# Side-chain replacements in a minibinder against a Klebsiella DUF4422 protein

The site on the Klebsiella DUF4422 domain-containing protein mixes hydrophobic side chains, charged groups and exposed backbone across helices, strands and loops. A binder has to cover the nonpolar surface while compensating the polar groups that it takes out of water.

Target sequence: PCIDEEYEEIFGLNEETIQRCVEGIDILLPKKWSVTAAGSKNNYDHYERGEYLHIRDYQAAIAIVEKLYPEYSAAIKTFNDASDGYYTNMFVMRKDIFVDYSEWLFSILDNLEDAISMNNYNAQEKRVIGHIAERLFNIYIIKLQQD

Starting minibinder, 77 residues: MVDFNKYVALLISSSSDDSSDYVIVSDSDLKNLDGSLKSLRRIYERAEERFNKGEITKKDVIKAAKVIAQFGLERIN

Modelled complex:
């Protein structure tokens, strides 16, 4: 939906066109990526199928979100059942939204680090916090759009 | 009229380009991103420090938006 005539205008690479695209936004994001391109049914399946990922870690993250922020339950289900998501670490975001997102995110991640056992994880498995943060970003965005 | 002081930009990329100026204070911060809580918190804290000091410029936001545009833009209002 955001890829339209405005996108084609800014693809022309001029600063004034880019400024118009940013005007009045809360958040600017890259287009979502479909997990079906990797053979996954939905975002939950994509984590479960992930090399070096362990679904129990994601389940722990979900449980923490539901405990601390029960109003996010619908957003979690929506993301888990969806077949696309934001699988990048790229955005332009209003400062006030960024502050709220950061506080929300790190309250969850602090609890997650205490709740999961990484003792026997190899170097790739130890990236779990970053992988879960990527999914939590999606859940935050979905909730923001539901409000 | 865009009030660029209202925005923060985060761009984390492993590929070569000119995007190292955004949320990440330096290329060393990007190279230290290891997926851990500590490294992630440092990146976000640096982004917050920069915008609190007024160091996020129009140039930074425009550059980030151009990088994002290469992947297709979604605007959330």
């Amino acid at each position: 939906p955001c890829i339209d005539e405005e996108y084609e205008e800014i693809f022309g690479l001029n600063e004034e066109t880019i400024q118009r695209c940013v005007e009045g936004i809360d958040i600017l994001l890259p287009k979502k990526w479909s997990v079906t391109a990797a053979g996954s049914k939905n975002n939950y399946d994509h984590y479960e199928r992930g090399e070096y990922l362990h679904i129990r870690d994601y389940q722990a993250a979900i449980a923490i979100v539901e405990k601390l922020y029960p109003e996010y339950s619908a957003a979690i289900k929506t993301f888990n059942d969806a077949s696309d998501g934001y699988y990048t670490n790229m955005f332009v975001m209003r400062k006030d939204i960024f502050v709220d997102y950061s506080e929300w995110l790190f309250s969850i991640l602090d609890n997650l680090e205490d709740a999961i056992s990484m003792n026997n994880y190899n170097a790739q498995e130890k990236r779990v916090i970053g992988h879960i943060a990527e999914r939590l970003f999606n859940i935050y965005i979905i909730k923001l759009q539901q409000d | 009229m865009v009030d660029f002081n209202k925005y923060v930009a985060l761009l984390i990329s492993s590929s070569s380009d000119d995007s190292s100026d955004y949320v990440i204070v330096s290329d060393s911060d990007l190279k230290n991103l290891d997926g851990s809580l500590k490294s992630l918190r440092r990146i976000y804290e640096r982004a917050e420090e920069r915008f609190n000091k007024g160091e996020i410029t129009k140039k930074d936001v425009i550059k980030a938006a151009k990088v994002i545009a290469q992947f297709g833009l979604e605007r959330i209002n």

All structures and outcomes here come from comparing predicted complexes, and none is measured. Each candidate is built on the incumbent, the best design so far, and judged against it. Replacements are always in the binder.

## 1. V23→I/F51→A

Upon V23→I/F51→A, the complex with the target is predicted to form more readily. In binder helix 3, F51 lies against target K95, F98 and V99 and makes a backbone hydrogen bond to K95. Alanine retains only the packing with K95, while binder E48 gains contact with target V99. Position 23, in strand 1, has no consistent target contact with either side chain, so the contacts do not readily explain the gain. Both replacements are carried forward.

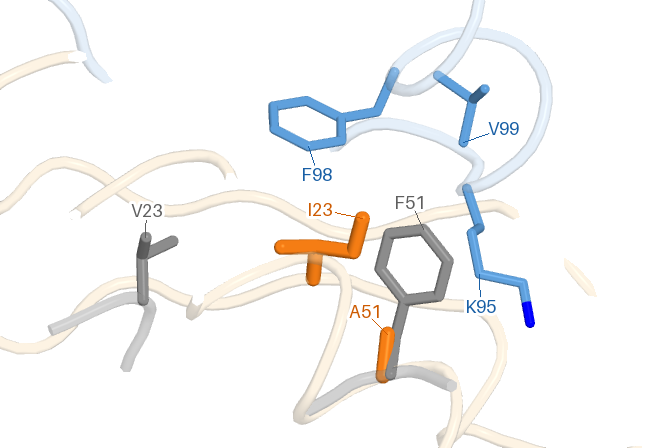
F51→A and V23→I with target K95, F98 and V99, showing old side chains in gray, new ones in orange and target residues in blue. In every panel, a dashed line is a polar contact in that particular model; a bond that most other predictions lack is treated as absent in the text.

## 2. L40→K/E74→G

Versus the incumbent, the L40→K/E74→G variant is predicted to be the weaker binder. In binder strand 2, E74 rests against target L29 and Y86 and hydrogen-bonds to Y86. Glycine preserves only the backbone pairing with L29. In helix 3, K40 keeps leucine's contact with target F106 and adds A133, but brings a charge to nonpolar neighbors. Either change could account for the loss, and the incumbent stays.

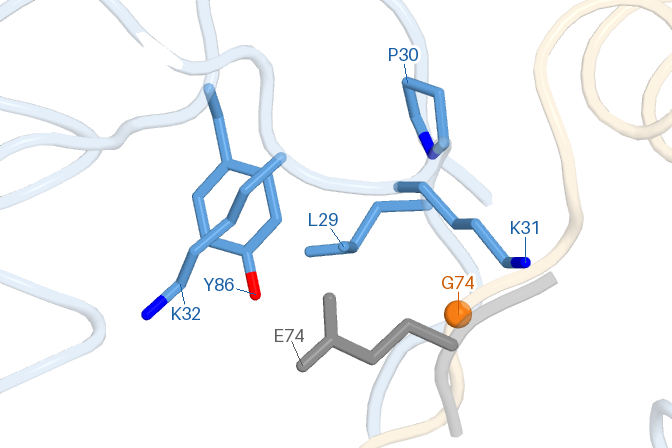
E74→G with target L29, P30, K31, K32 and Y86.

## 3. L37→A/L73→Y

L37→A/L73→Y, set against the incumbent, is modelled as weaker. Binder L37, in helix 3, spans target F106, L109, D110, E113 and I129, whereas alanine reaches only E113, to which it adds a backbone hydrogen bond. In strand 2, Y73 meets target C21 and L28 just as leucine does. Lost hydrophobic packing at position 37 is the likelier cause, although the two replacements are not separated. Neither is kept.

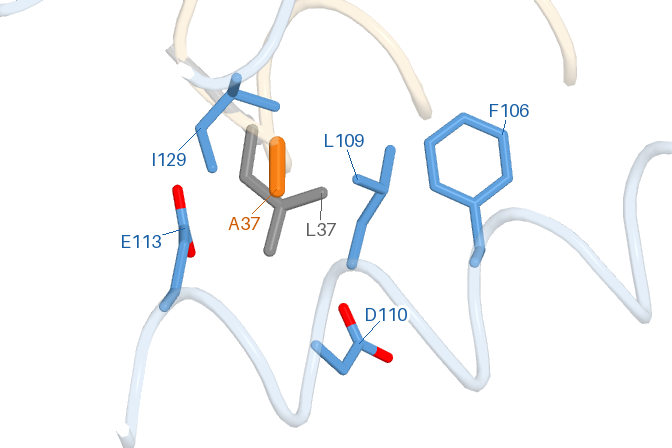
L37→A with target F106, L109, D110, E113 and I129.

## 4. V67→I/R75→Q

Upon V67→I/R75→Q, the complex is expected to form about as readily as the incumbent's. In binder strand 2, Q75 reproduces arginine's hydrogen bond to the target C21 backbone and its packing with C21 and I25, suggesting that the positive charge is dispensable. In helix 4, I67 only grazes target M90, where valine makes fuller contact. The incumbent is retained.

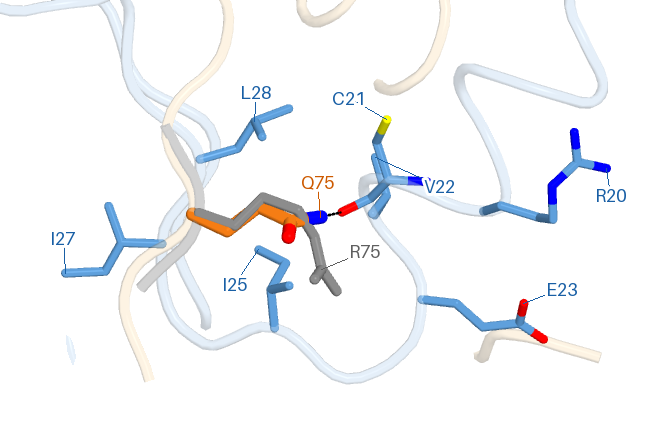
R75→Q with nearby target residues, including C21, V22 and I25.

## 5. S14→T/N52→L/E74→G

Versus the incumbent, S14→T/N52→L/E74→G is computed to be the weaker binder. Glycine at 74 again gives up the side-chain contacts with target L29 and Y86. Leucine at 52, in helix 3, cannot make asparagine's hydrogen bond to target K95, and T14 in binder helix 1 merely brushes target R94. A second loss involving E74→G points toward a useful glutamate side chain, without isolating it. The candidate is dropped.

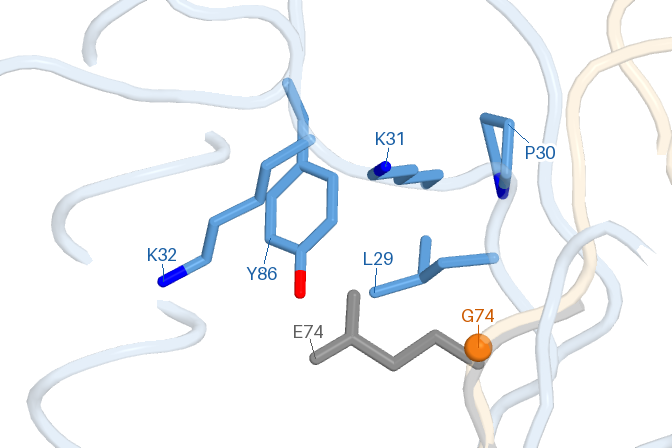
E74→G with target Y86 and the segment from L29 to K32.

## 6. S14→A/L37→K/N52→K

For S14→A/L37→K/N52→K, predicted binding is far weaker than the incumbent's. Binder K37 keeps most of leucine's packing and forms salt bridges with target D110 and E113. These plausibly fail to repay the cost of desolvating a charge beside target F106, L109 and I129. Binder K52 also loses the hydrogen bond to target K95 and places a like charge near it, while position 14 stays out of steady contact. None of the replacements is kept.

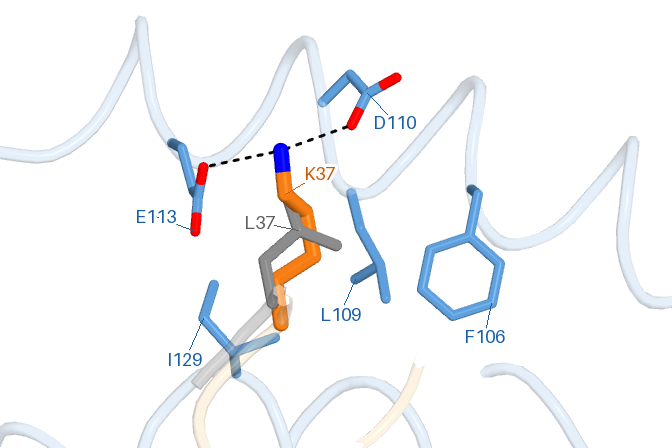
L37→K with target F106, L109, D110, E113 and I129.

## 7. M1→L/V2→A

Upon M1→L/V2→A, the modelled complex forms about as readily as before. Both positions lie in the binder's N-terminal loop, and neither holds a stable target contact in the incumbent or the candidate. A neutral result fits modest changes to side chains that are not engaged in this pose. The incumbent stands.

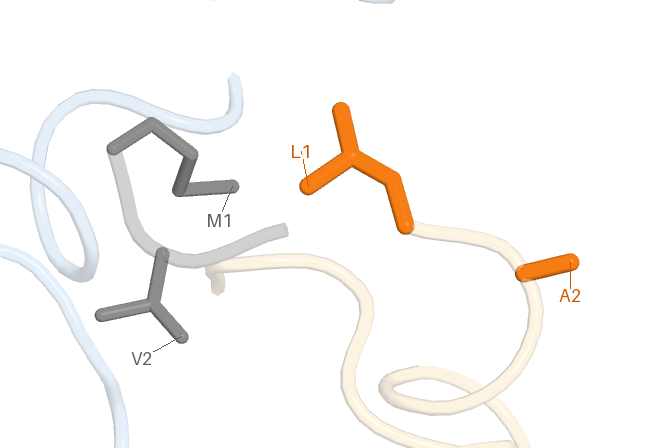
M1→L and V2→A, with the old binder laid onto the new pose and no target residue close enough to draw.

## 8. L37→K/K66→W

Versus the incumbent, the L37→K/K66→W variant is expected to bind more weakly. Binder K37 again pairs with target D110 and E113. In helix 4, tryptophan at 66 trades lysine's contact with target I18 for contacts with target E8 and L13. Lysine at 37 now features in losses with different partners, which suggests that this patch prefers a nonpolar side chain despite its acidic residues. The incumbent is unchanged.

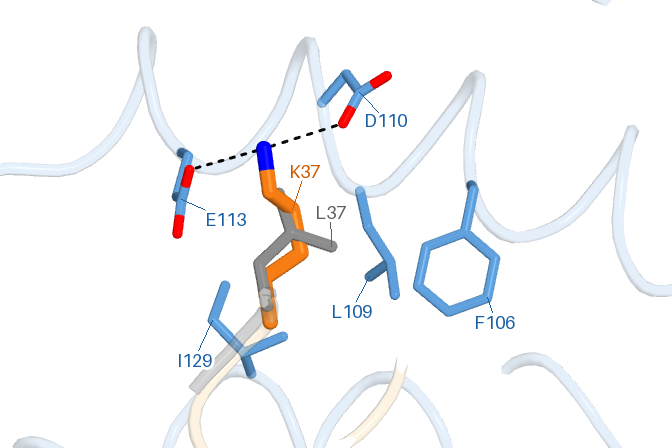
L37→K with the target's acidic D110 and E113 and nonpolar F106, L109 and I129.

## 9. S13→V/V61→M/I76→A

S13→V/V61→M/I76→A, compared with the incumbent, is modelled as far weaker. In binder strand 2, I76 pairs with the backbone of target D26 and I27 and packs against L29 and Q145. Alanine keeps only the backbone bond to I27, so the branched side chain may help seat the strand. In helix 4, V61→M shifts contact from target V22 to V92 and could also contribute. Binder position 13 remains unengaged. The candidate is set aside.

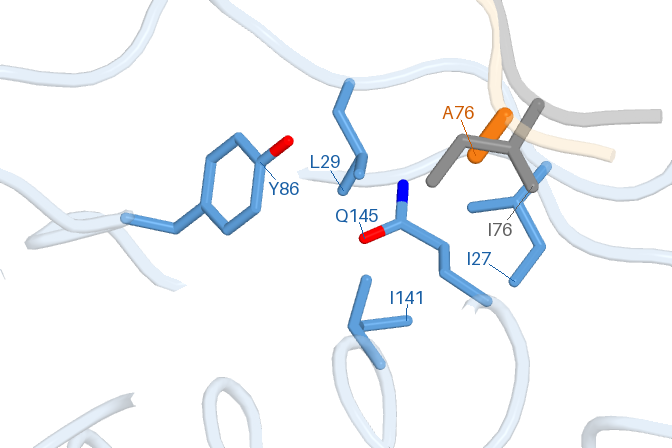
I76→A with target I27, L29, Y86, I141 and Q145.

## 10. V2→P/L11→I/L37→Y

Upon V2→P/L11→I/L37→Y, the complex is predicted to form less readily. Binder Y37 retains leucine's partners and adds a hydrogen bond to target D110. Binder P2 reaches target W33, and I11 in helix 1 gains backbone pairing with target F91 and packing with F91 and F98. These added contacts do not explain the loss, though tyrosine may fit poorly in a space suited to leucine. The incumbent stays.

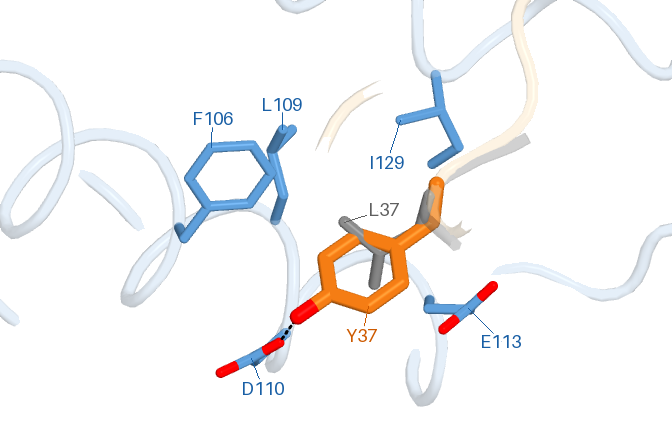
L37→Y with target F106, L109, D110, E113 and I129.

## 11. G35→W/L40→I/R41→L

Versus the incumbent, G35→W/L40→I/R41→L is predicted to be much the weaker binder. In helix 3, leucine at 41 still meets target F106 but loses arginine's salt bridge to D110. Binder W35 keeps its loop's backbone bond to target G130 and adds packing with R127 and G130. Binder I40 gains contact with target I129 as binder L37 loses it. Both the missing salt bridge and crowding around L37 are plausible causes. Nothing is carried forward.

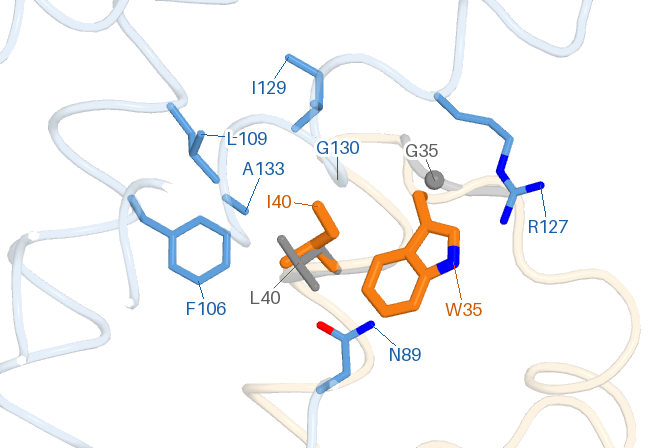
L40→I and G35→W with target residues including F106, R127, I129 and G130.

## 12. A9→G/A69→R/E74→R

For A9→G/A69→R/E74→R, computed binding is weaker than the incumbent's. Binder R74 preserves the hydrogen bonds to target L29 and Y86, but no longer packs against Y86 and brings positive charge close to target K32. Repulsion there is a reasonable, unisolated explanation. In helix 4, R69 contacts target L13 as alanine does, while G9 only skims target F91 and V92 and may loosen binder helix 1. The incumbent is retained.

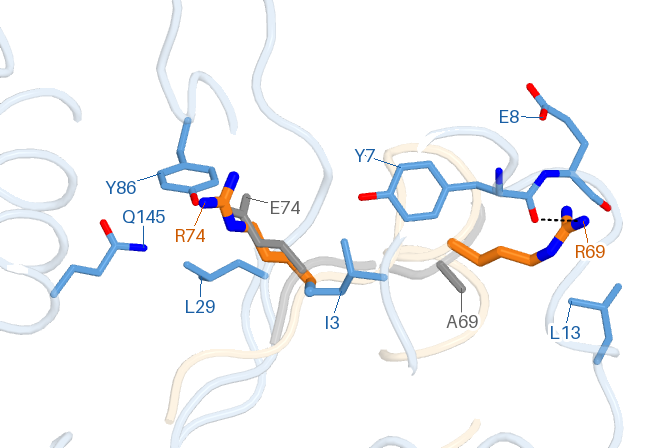
E74→R and A69→R with target residues including L13, L29 and Y86.

## 13. S13→Q/G35→V

Upon S13→Q/G35→V, the complex is expected to form about as readily. Valine at 35 loses glycine's backbone bond to target G130 and makes only marginal contact with K126, I129 and G130. Binder Q13, in helix 1, just reaches target M90. The loop's hydrogen bond therefore appears nonessential, but the candidate offers no gain and is not adopted.

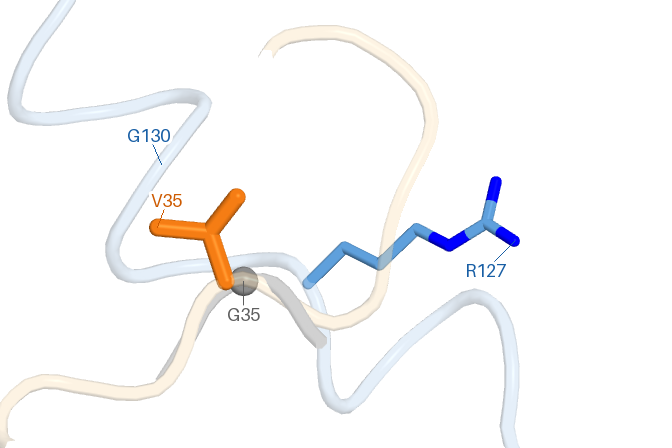
G35→V with target R127 and G130.

## 14. I23→V/Q70→K

Versus the incumbent, I23→V/Q70→K is modelled as a roughly equal binder. Position 23 returns to its starting valine, still without a persistent target contact, and K70 in binder helix 4 only brushes target E5 and E8. The tolerated reversal hints that F51→A matters more in candidate 1, although Q70→K clouds the comparison. The incumbent keeps I23 and Q70.

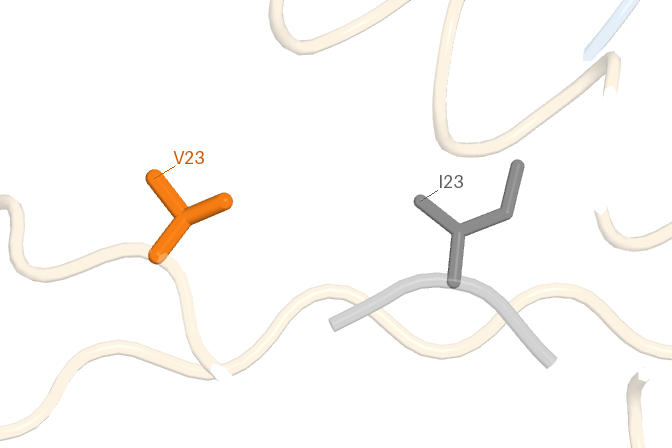
I23→V, with the old binder laid onto the new pose and no target residue near enough to draw.

## 15. K6→E/A9→R/Y22→W

K6→E/A9→R/Y22→W, set against the incumbent, is predicted to be stronger. In binder strand 1, Y22 has no stable target contact, whereas the larger tryptophan lies against target D26, V92, M93 and R94. In helix 1, R9 remains unengaged and E6 sits near the like-charged target E15.

The pose also shifts. Binder M1, V2 and Y7 gain contact with target G12, I18 and I10, respectively, while the losses include the backbone bond from binder L10 to target F91. Burial of the broad indole ring is a plausible source of the gain, but cannot be separated from the other replacements or the shift. All three replacements are carried forward.

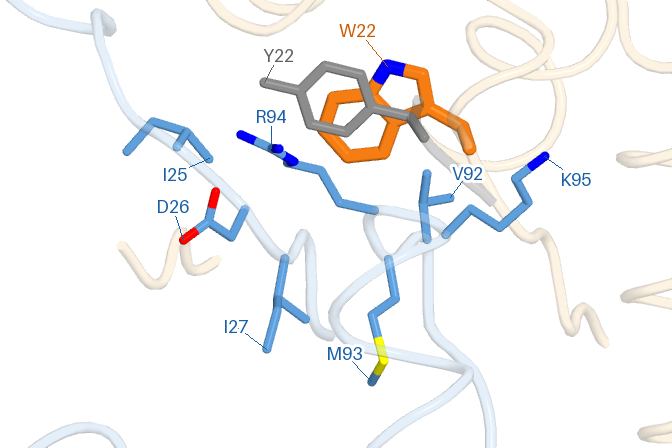
Y22→W with target residues including D26, V92, M93 and R94.

## 16. V61→I/I68→L

Upon V61→I/I68→L, the complex is predicted to form more readily than the new incumbent's. In binder helix 4, L68 keeps isoleucine's contacts with target L29, P30 and F91 and extends to L28 and M90. Position 61 only grazes target V92 with either residue. Elsewhere, binder S15 meets target R94, and binder R75 regains its bond to the target C21 backbone. Moving the branch point at 68 outward probably suits this hydrophobic surface, though that replacement is not tested alone. Both are kept.

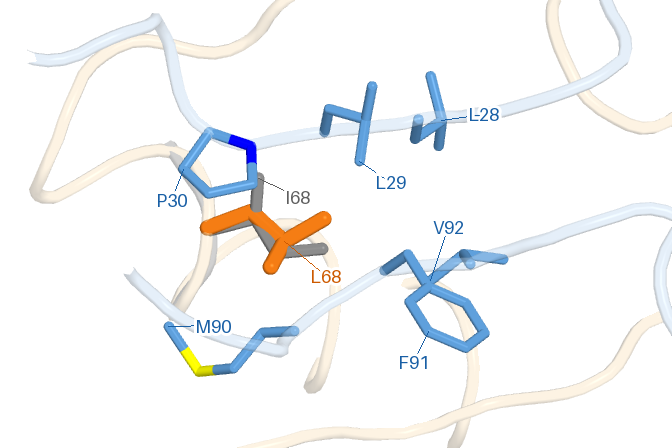
I68→L with target L28, L29, P30, M90, F91 and V92.

## The resulting design

Candidate 16 is the best overall, with predicted binding far better than that of the start. It carries K6→E/A9→R/Y22→W/V23→I/F51→A/V61→I/I68→L.

Final sequence: MVDFNEYVRLLISSSSDDSSDWIIVSDSDLKNLDGSLKSLRRIYERAEERANKGEITKKDIIKAAKVLAQFGLERIN

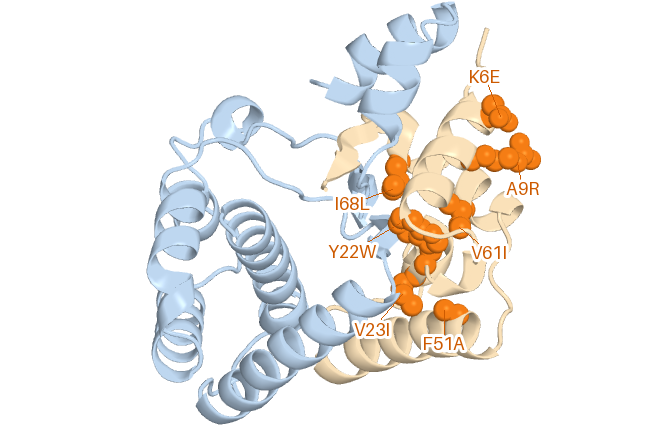
The whole final complex, with the target in pale blue, the binder in pale orange and side chains that differ from the start as orange spheres.

## What this target wants from a binder

The predictions favor well-fitted hydrophobic side chains supported by backbone pairing, although every preference is inferred from combined replacements. They favor leucine at binder 37 against target F106, L109 and I129, and leucine at 68 against target L28 to P30, M90 and F91. Tryptophan suits position 22 beside target V92 to R94, and isoleucine suits 76 beside target I27 and L29. In the final model, binder I23, V25, G72, E74 and I76 pair with the target backbone, and the unvaried binder Y44 and F71 add aromatic packing.

Among polar side chains, the predictions favor keeping binder E74 at target Y86, binder R41 at target D110 and binder N52 at target K95. They disfavor candidates with alanine, lysine or tyrosine at 37, glycine or arginine at 74, or alanine at 76. Both candidates that replace binder L40 also lose ground, while glutamine at 75 and valine at 35 are tolerated. New salt bridges or hydrogen bonds at 37 do not appear to substitute for leucine's nonpolar fit.